Nanobody design against an Enterobacterales prophage protein

A glutamine on a strand of the target, a prophage protein from Enterobacterales, marks this site by hydrogen-bonding to both CDR1 and CDR2 of the starting nanobody. Nearby lie a nonpolar helical surface, a more polar helical stretch and a short loop.

Target sequence: MTSVLNIDEQLSNVQAVMTALRAMNATVHSVMLKGSQPVIRIARNGHCAKLIENGVARYVLNGVNNNGRFRQGEFEQHGCRIIWSESLH

Starting nanobody (VHH): QVQLVETGGGLVQPGGSLRLSCAASGFDIQYSDMGWARQVPGKGLEWVSRITTLNLITYQDSVKGRFTISRDNAKSTVYLQMNSLKPEDTAVYYCAKEYHYRNRLRVLWGQGTQVTVSS

This is the structural model for those sequences.
């Protein structure tokens, strides 16, 4: 699905995803509503590796911060991008 | 090896019910995006319902309130309960797993099960 949703629809989608993330005990660090879809940042947890292994999530970028190299994992749910960061030390 | 096997199709009268099952092997359905699609005679393949790893569920408008998707992670099985069936629901129903391979979205399909709704 490639349609751009209005802000009320985006907020509704974010609320549904946040509820689902809380149900699986994921810690949400931030939500950003800029751009074509909401971005939800979560803390890395044990589910993340399994999501990669089973093909729901993928690694999409590498970068460098004050603590060295990192990569970003992400998956898409209900019109939202869910992302997390991992250190590559 | 990764595999999806559908069962539960058949012939049913209008207004009847069927429950489709999709047995999955070789991966963990709890951490997968799963769904059902159907091939309606004279039309292309269309999505019917999806259930995500976060248990977020969607339905095609024409089946809302009549069909229910669910899964049992312990049995590695996805279900589609189909109630109040209509002749236009006649189709081959396919179980699906959406996944990324080399950063591209792909779908693993089962072999399908025929559902026929007819007097």

All structures and binding outcomes here are computational predictions, and none has been measured. Residues are numbered sequentially along each chain, without an antibody numbering scheme. Every change is made in the nanobody, and each round is compared with the current lead, which at first is the starting design.

1. Y31Q and D33L alter CDR1. Y31 hydrogen-bonds to target H47 and lies against H47, K50, L51 and N54, while D33 touches target V56 and bonds to Q77. The pair is expected to hurt badly and is dropped. No reliable bound arrangement emerges, so the new contacts are unknown. Losing a broad aromatic surface, a polar partner for Q77, or both could be responsible.

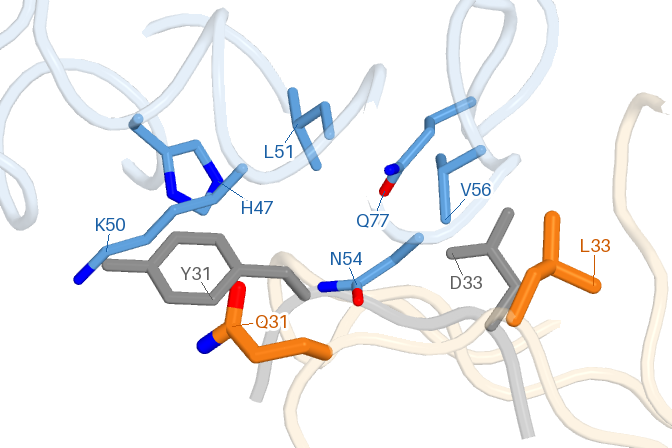
Y31Q and D33L, with old side chains in gray, new ones in orange and target H47, K50, L51, N54, V56 and Q77 in blue. Here and below, any dashes link polar atoms that lie close in one sampled model; the text goes by what most predictions agree on, which may be fewer bonds.

2. D33N, T52E and Y99F span all three CDRs. D33 and T52 each hydrogen-bond to target Q77, D33 also touches target V56, and Y99 rests on target G55. This set is expected to help and becomes the current lead. N33 keeps the Q77 bond, and F99 covers G55 without a hydroxyl. E52 lies along Q77 and bonds to the backbone of target H78, while the backbones of binder T53 and L54 gain bonds to Q77. The longer glutamate may seat CDR2 better, though its effect is not isolated.

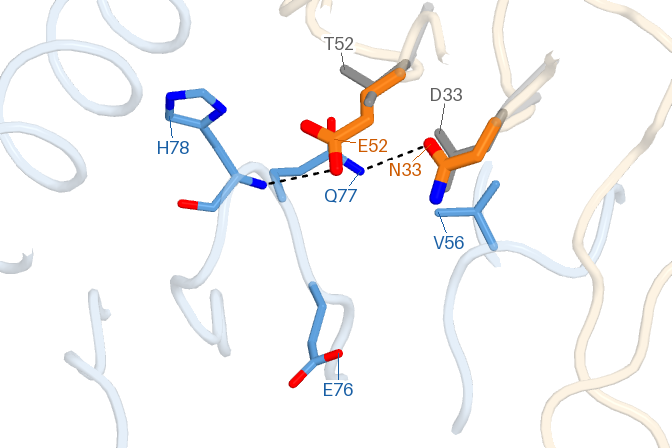
D33N and T52E beside target V56, E76, Q77 and H78.

3. D28N and Y31P come next. The backbone of D28 bonds to target N54, and Y31 stretches along the target helix from H47 to N54. Together the changes are expected to hurt severely, and the lead stands. The complex cannot be modelled with confidence. Proline lacks tyrosine's aromatic ring and hydroxyl and also restricts the backbone, so it may both remove contacts and distort CDR1.

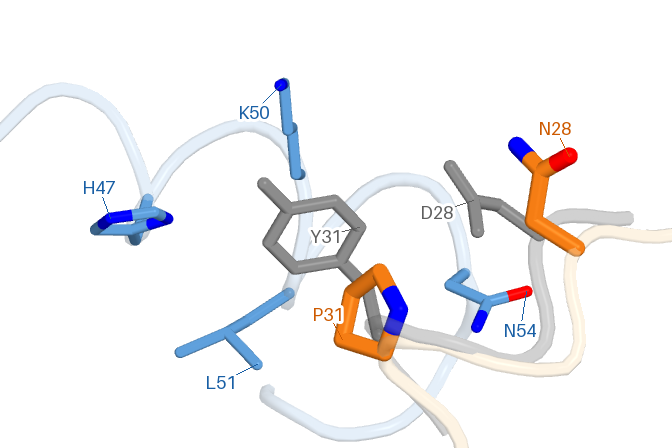
Y31P and D28N with target H47, K50, L51 and N54.

4. This round combines F27S, N33K and H100L. F27 grazes target N54, N33 bonds to target Q77, and H100 bonds to the target backbone at G55 and V56 while leaning on R58. The combination is expected to hurt a great deal and is set aside. S27 makes no lasting contact, K33 trades Q77 for target V56 and the E76 backbone, and L100 keeps only the main-chain bond to G55 and the R58 contact. Binder D28 and K97 lose their bonds to target N54, and E52 its bond to target H78, suggesting that the interface shifts as a whole.

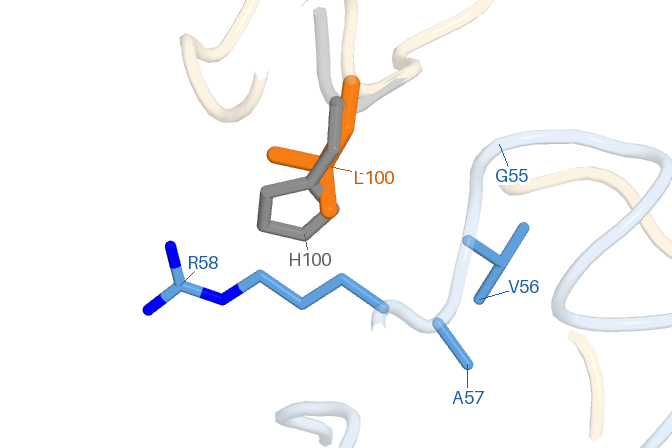
H100L next to target G55, V56, A57 and R58.

5. E52N shortens the glutamate that reaches the backbone of target H78, and R104G removes a CDR3 side chain with no stable target contact. The result is expected to hurt considerably, so neither change is kept. N52 bonds to target Q77 instead, and binder L54 loses both its contact with target L21 and its backbone bond to Q77. Asparagine may be too short to hold CDR2 in place, although glycine could also loosen CDR3, where H100 loses a bond to target G55.

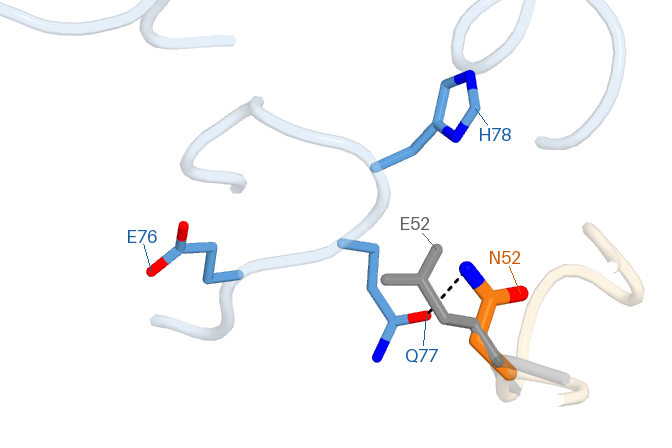
E52N with target E76, Q77 and H78.

6. F27Q and S32H replace CDR1 residues at the fringe of the interface: both brush target N54, and S32 also brushes target V56. They are expected to hurt greatly, leaving the lead as it is. No dependable complex is predicted, and the light original contacts do not explain the loss. F27 may support the loop's fold, or histidine may be too bulky at position 32.

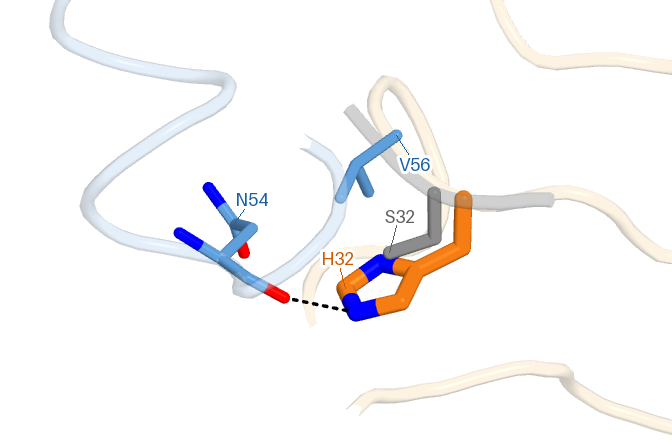
S32H near target N54 and V56.

7. D28N, E52N and H100F are tried together. D28 bonds through its backbone to target N54, E52 to the backbone of target H78, and H100 to the backbone of target G55 and V56. This trio is expected to hurt sharply and is discarded. F100 keeps the main-chain bond to G55 and touches target V56 and R58, but N28 only skims N54, and binder Y31 loses its bond to target H47. With N52, the H78 bond and the same L54 contacts disappear as in round 5, pointing to a shared problem in CDR2.

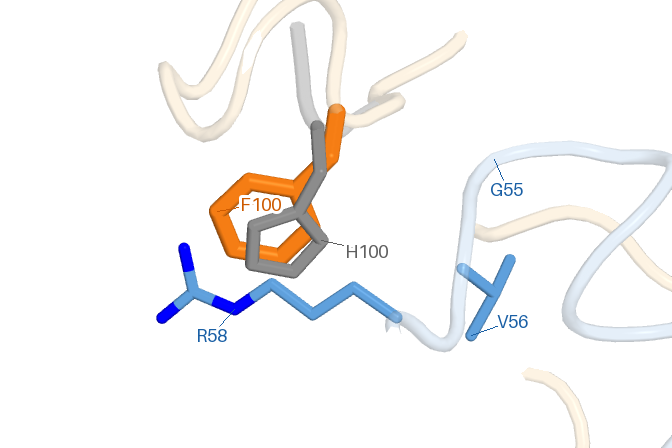
H100F alongside target G55, V56 and R58.

8. E52D, H100W and N103G affect CDR2 and CDR3. E52 contacts target Q77 and H78, H100 runs along the target's G55 loop, and the backbone of N103 bonds to target R58. The changes are expected to hurt heavily, and the lead is retained. W100 holds on to G55 and R58, while G103 hardly reaches R58. D52 misses H78, and binder T53 and L54 lose their backbone bonds to Q77. Since aspartate preserves the charge, reach seems to matter at position 52, though the other changes may contribute.

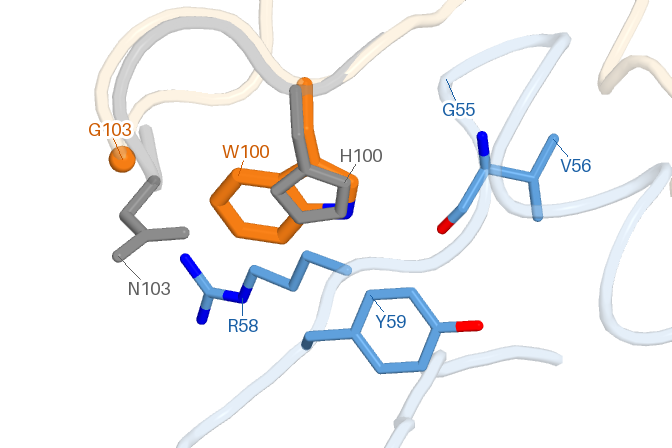
H100W and N103G with target G55, V56, R58 and Y59.

9. S32G and E52S both shrink side chains. S32 lightly touches target N54 and V56, and E52 extends past target Q77 to H78. The pair is expected to hurt and is not carried forward. G32 skims V56 alone, and S52 bonds to Q77 much as the original threonine does. The backbone bonds from binder T53 and L54 to Q77 vanish, as does that from D28 to N54. Again, a short residue at 52 appears to anchor CDR2 less well.

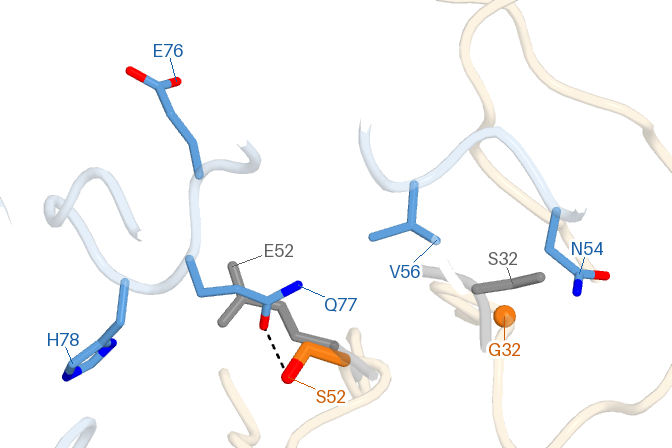
E52S and S32G among target N54, V56, E76, Q77 and H78.

10. D28S accompanies H100W. D28 uses its backbone to bond to target N54, and H100 contacts target G55, V56 and R58. These changes are expected to help, and both enter the current lead. S28 preserves the N54 bond, and W100 keeps the main-chain bond to G55 and lies against R58. Binder N103 now bonds to R58 through its side chain, and binder L54 regains a contact with target F75 lost in round 2. A broad indole plausibly suits arginine's flat charged group, but neither change is tested alone.

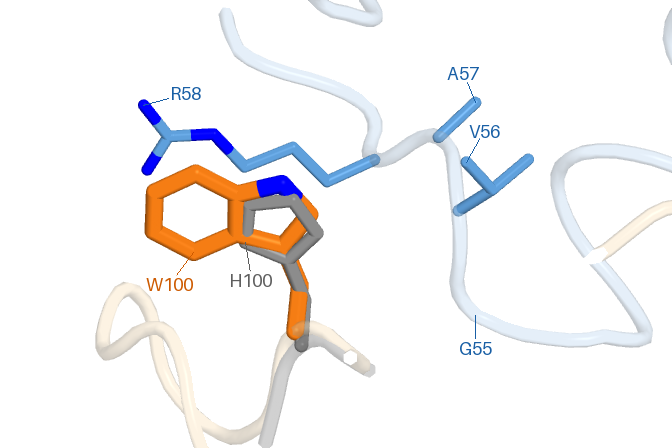
H100W beside target G55, V56, A57 and R58.

11. S28Y and L54Y introduce tyrosines. The backbone of S28 bonds to target N54, and L54 nestles among target A20, L21, M24, F75 and Q77. The two are expected to hurt badly, so the lead is unchanged. The prediction gives no trustworthy placement for the nanobody. A likely cause is that the mostly nonpolar pocket around leucine cannot take a larger ring with a hydroxyl, although bulk at 28 may also interfere.

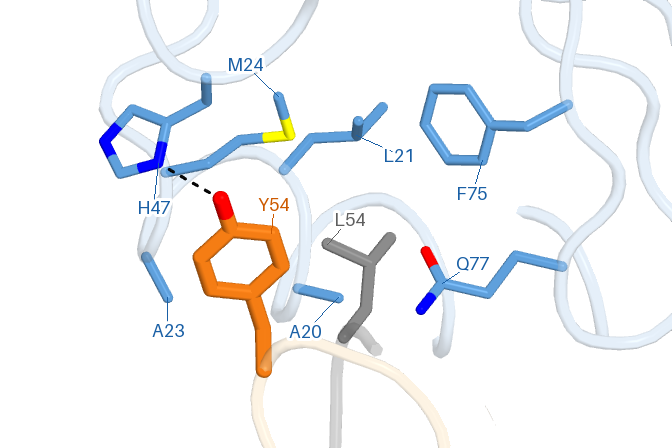
L54Y with target A20, L21, A23, M24, H47, F75 and Q77.

12. T53V and L56F both lie in CDR2. T53 touches target L51, V56, F75 and Q77, and L56 sits against target A16, V17 and H78. The pair is expected to help, and this design takes over as the current lead. V53 retains L51, V56 and its backbone bond to Q77, and F56 adds target A20 to leucine's contacts, though F75 drops out of the close packing. Replacing a hydroxyl with a methyl and spreading a ring over the helix may each suit these nonpolar surfaces.

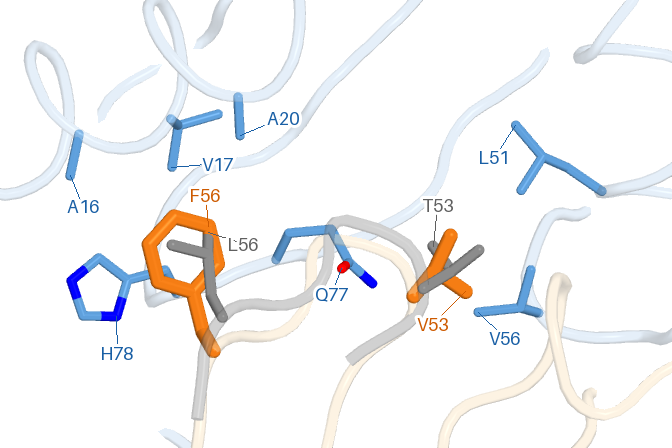
T53V and L56F with target A16, V17, A20, L51, V56, Q77 and H78.

13. F27T and F99T exchange rings for threonines. F27 just reaches target N54, and F99 rests on target G55. Predicted binding is about the same, and the lead keeps both phenylalanines. T27 gains a hydrogen bond to N54, T99 only brushes N54 and G55, and binder W100 picks up target A57. The gains may offset the lost packing, or neither ring may contribute much.

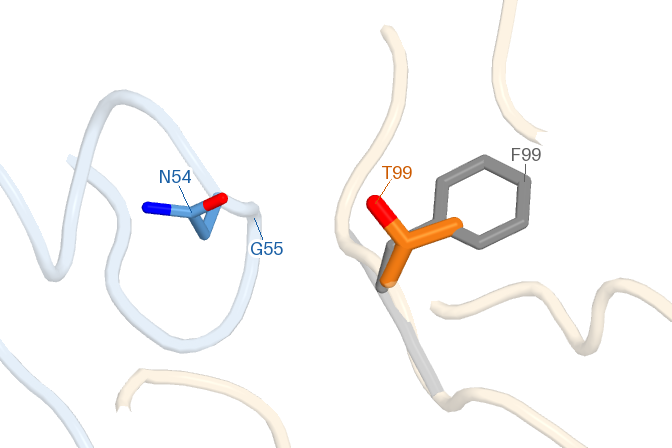
F99T near target N54 and G55.

14. S28D restores the starting aspartate where the backbone bonds to target N54, and N103G removes the side chain that bonds to target R58. The round is expected to make little difference, and the lead stays. D28 makes the same backbone bond, while G103 scarcely touches R58. This suggests that N103's bond is dispensable and that serine and aspartate serve similarly at 28.

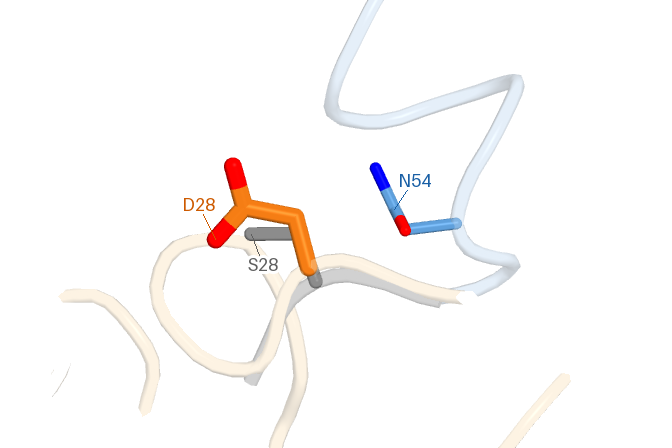
S28D next to target N54.

15. Y31R and S32A change neighbors in CDR1. Y31 covers target H47, K50, L51 and N54, and S32 grazes target N54 and V56. They are expected to hurt severely and are not adopted. A32 keeps serine's light contacts. R31 still hydrogen-bonds to H47 and adds a backbone bond to N54, but it lies against K50 alone, and binder L54 loses target M24. Hydrogen bonds apparently cannot replace the ring's packing, and a positive charge beside K50 may add a penalty.

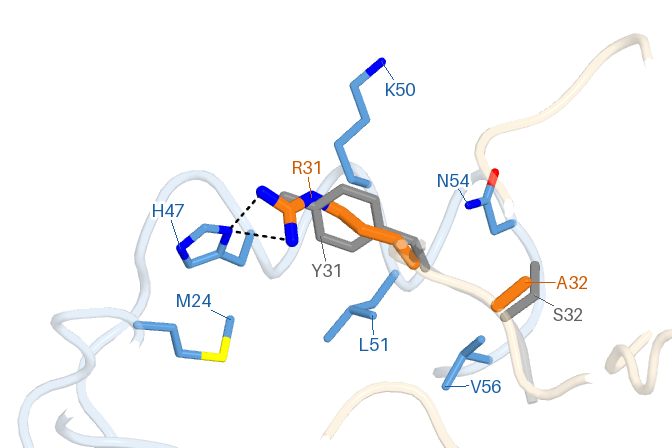
Y31R and S32A with target M24, H47, K50, L51, N54 and V56.

16. S28D, F56I and W100Y touch each CDR. S28 bonds through its backbone to target N54, F56 covers target A16, V17, A20 and H78, and W100 meets target G55 and R58. The set is expected to hurt, and the lead holds. D28 keeps its bond, Y100 keeps tryptophan's contacts and adds target V56, and I56 no longer reaches A20. Given that S28D appears tolerated in round 14, the smaller side chain at 56 or 100 is the likelier cause.

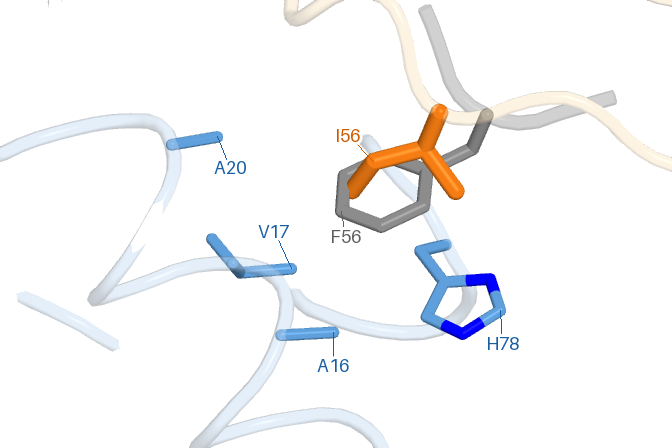
F56I against target A16, V17, A20 and H78.

The best design overall is the lead from round 12, carrying D28S, D33N, T52E, T53V, L56F, Y99F and H100W. It is predicted to bind far better than the starting nanobody, and its interface is modelled with confidence.

Final sequence: QVQLVETGGGLVQPGGSLRLSCAASGFSIQYSNMGWARQVPGKGLEWVSRIEVLNFITYQDSVKGRFTISRDNAKSTVYLQMNSLKPEDTAVYYCAKEFWYRNRLRVLWGQGTQVTVSS

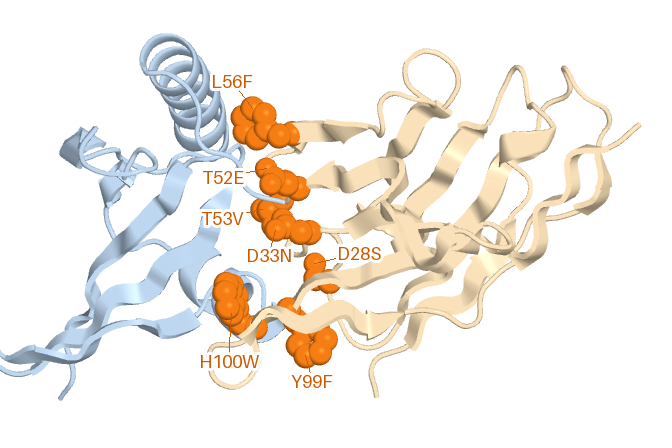
The whole final complex, with the target in pale blue, the binder in pale orange and the side chains that differ from the start as orange spheres.

Around target Q77, the predictions favor a polar network: asparagine at binder position 33, backbone bonds from 53 and 54, and a glutamate at 52 long enough to reach the backbone of target H78. Beside it they favor a nonpolar CDR2, with valine at 53 against target L51 and V56, leucine at 54 among target A20, L21 and M24, and phenylalanine at 56 across target A16, V17 and A20.

Elsewhere, the preferred binder has tyrosine at 31 along the target's H47 helix and tryptophan at 100 against target R58, with its main chain bonded to target G55. Binder K97 bonds to the backbone of target N54 but is never varied, and positions 27, 28, 99 and 103 accept at least some substitutions. Because changes always come in groups, these preferences are inferences. On that basis, the predictions argue against replacing Y31, shortening E52, or placing histidine at 32, leucine or lysine at 33, or tyrosine at 54.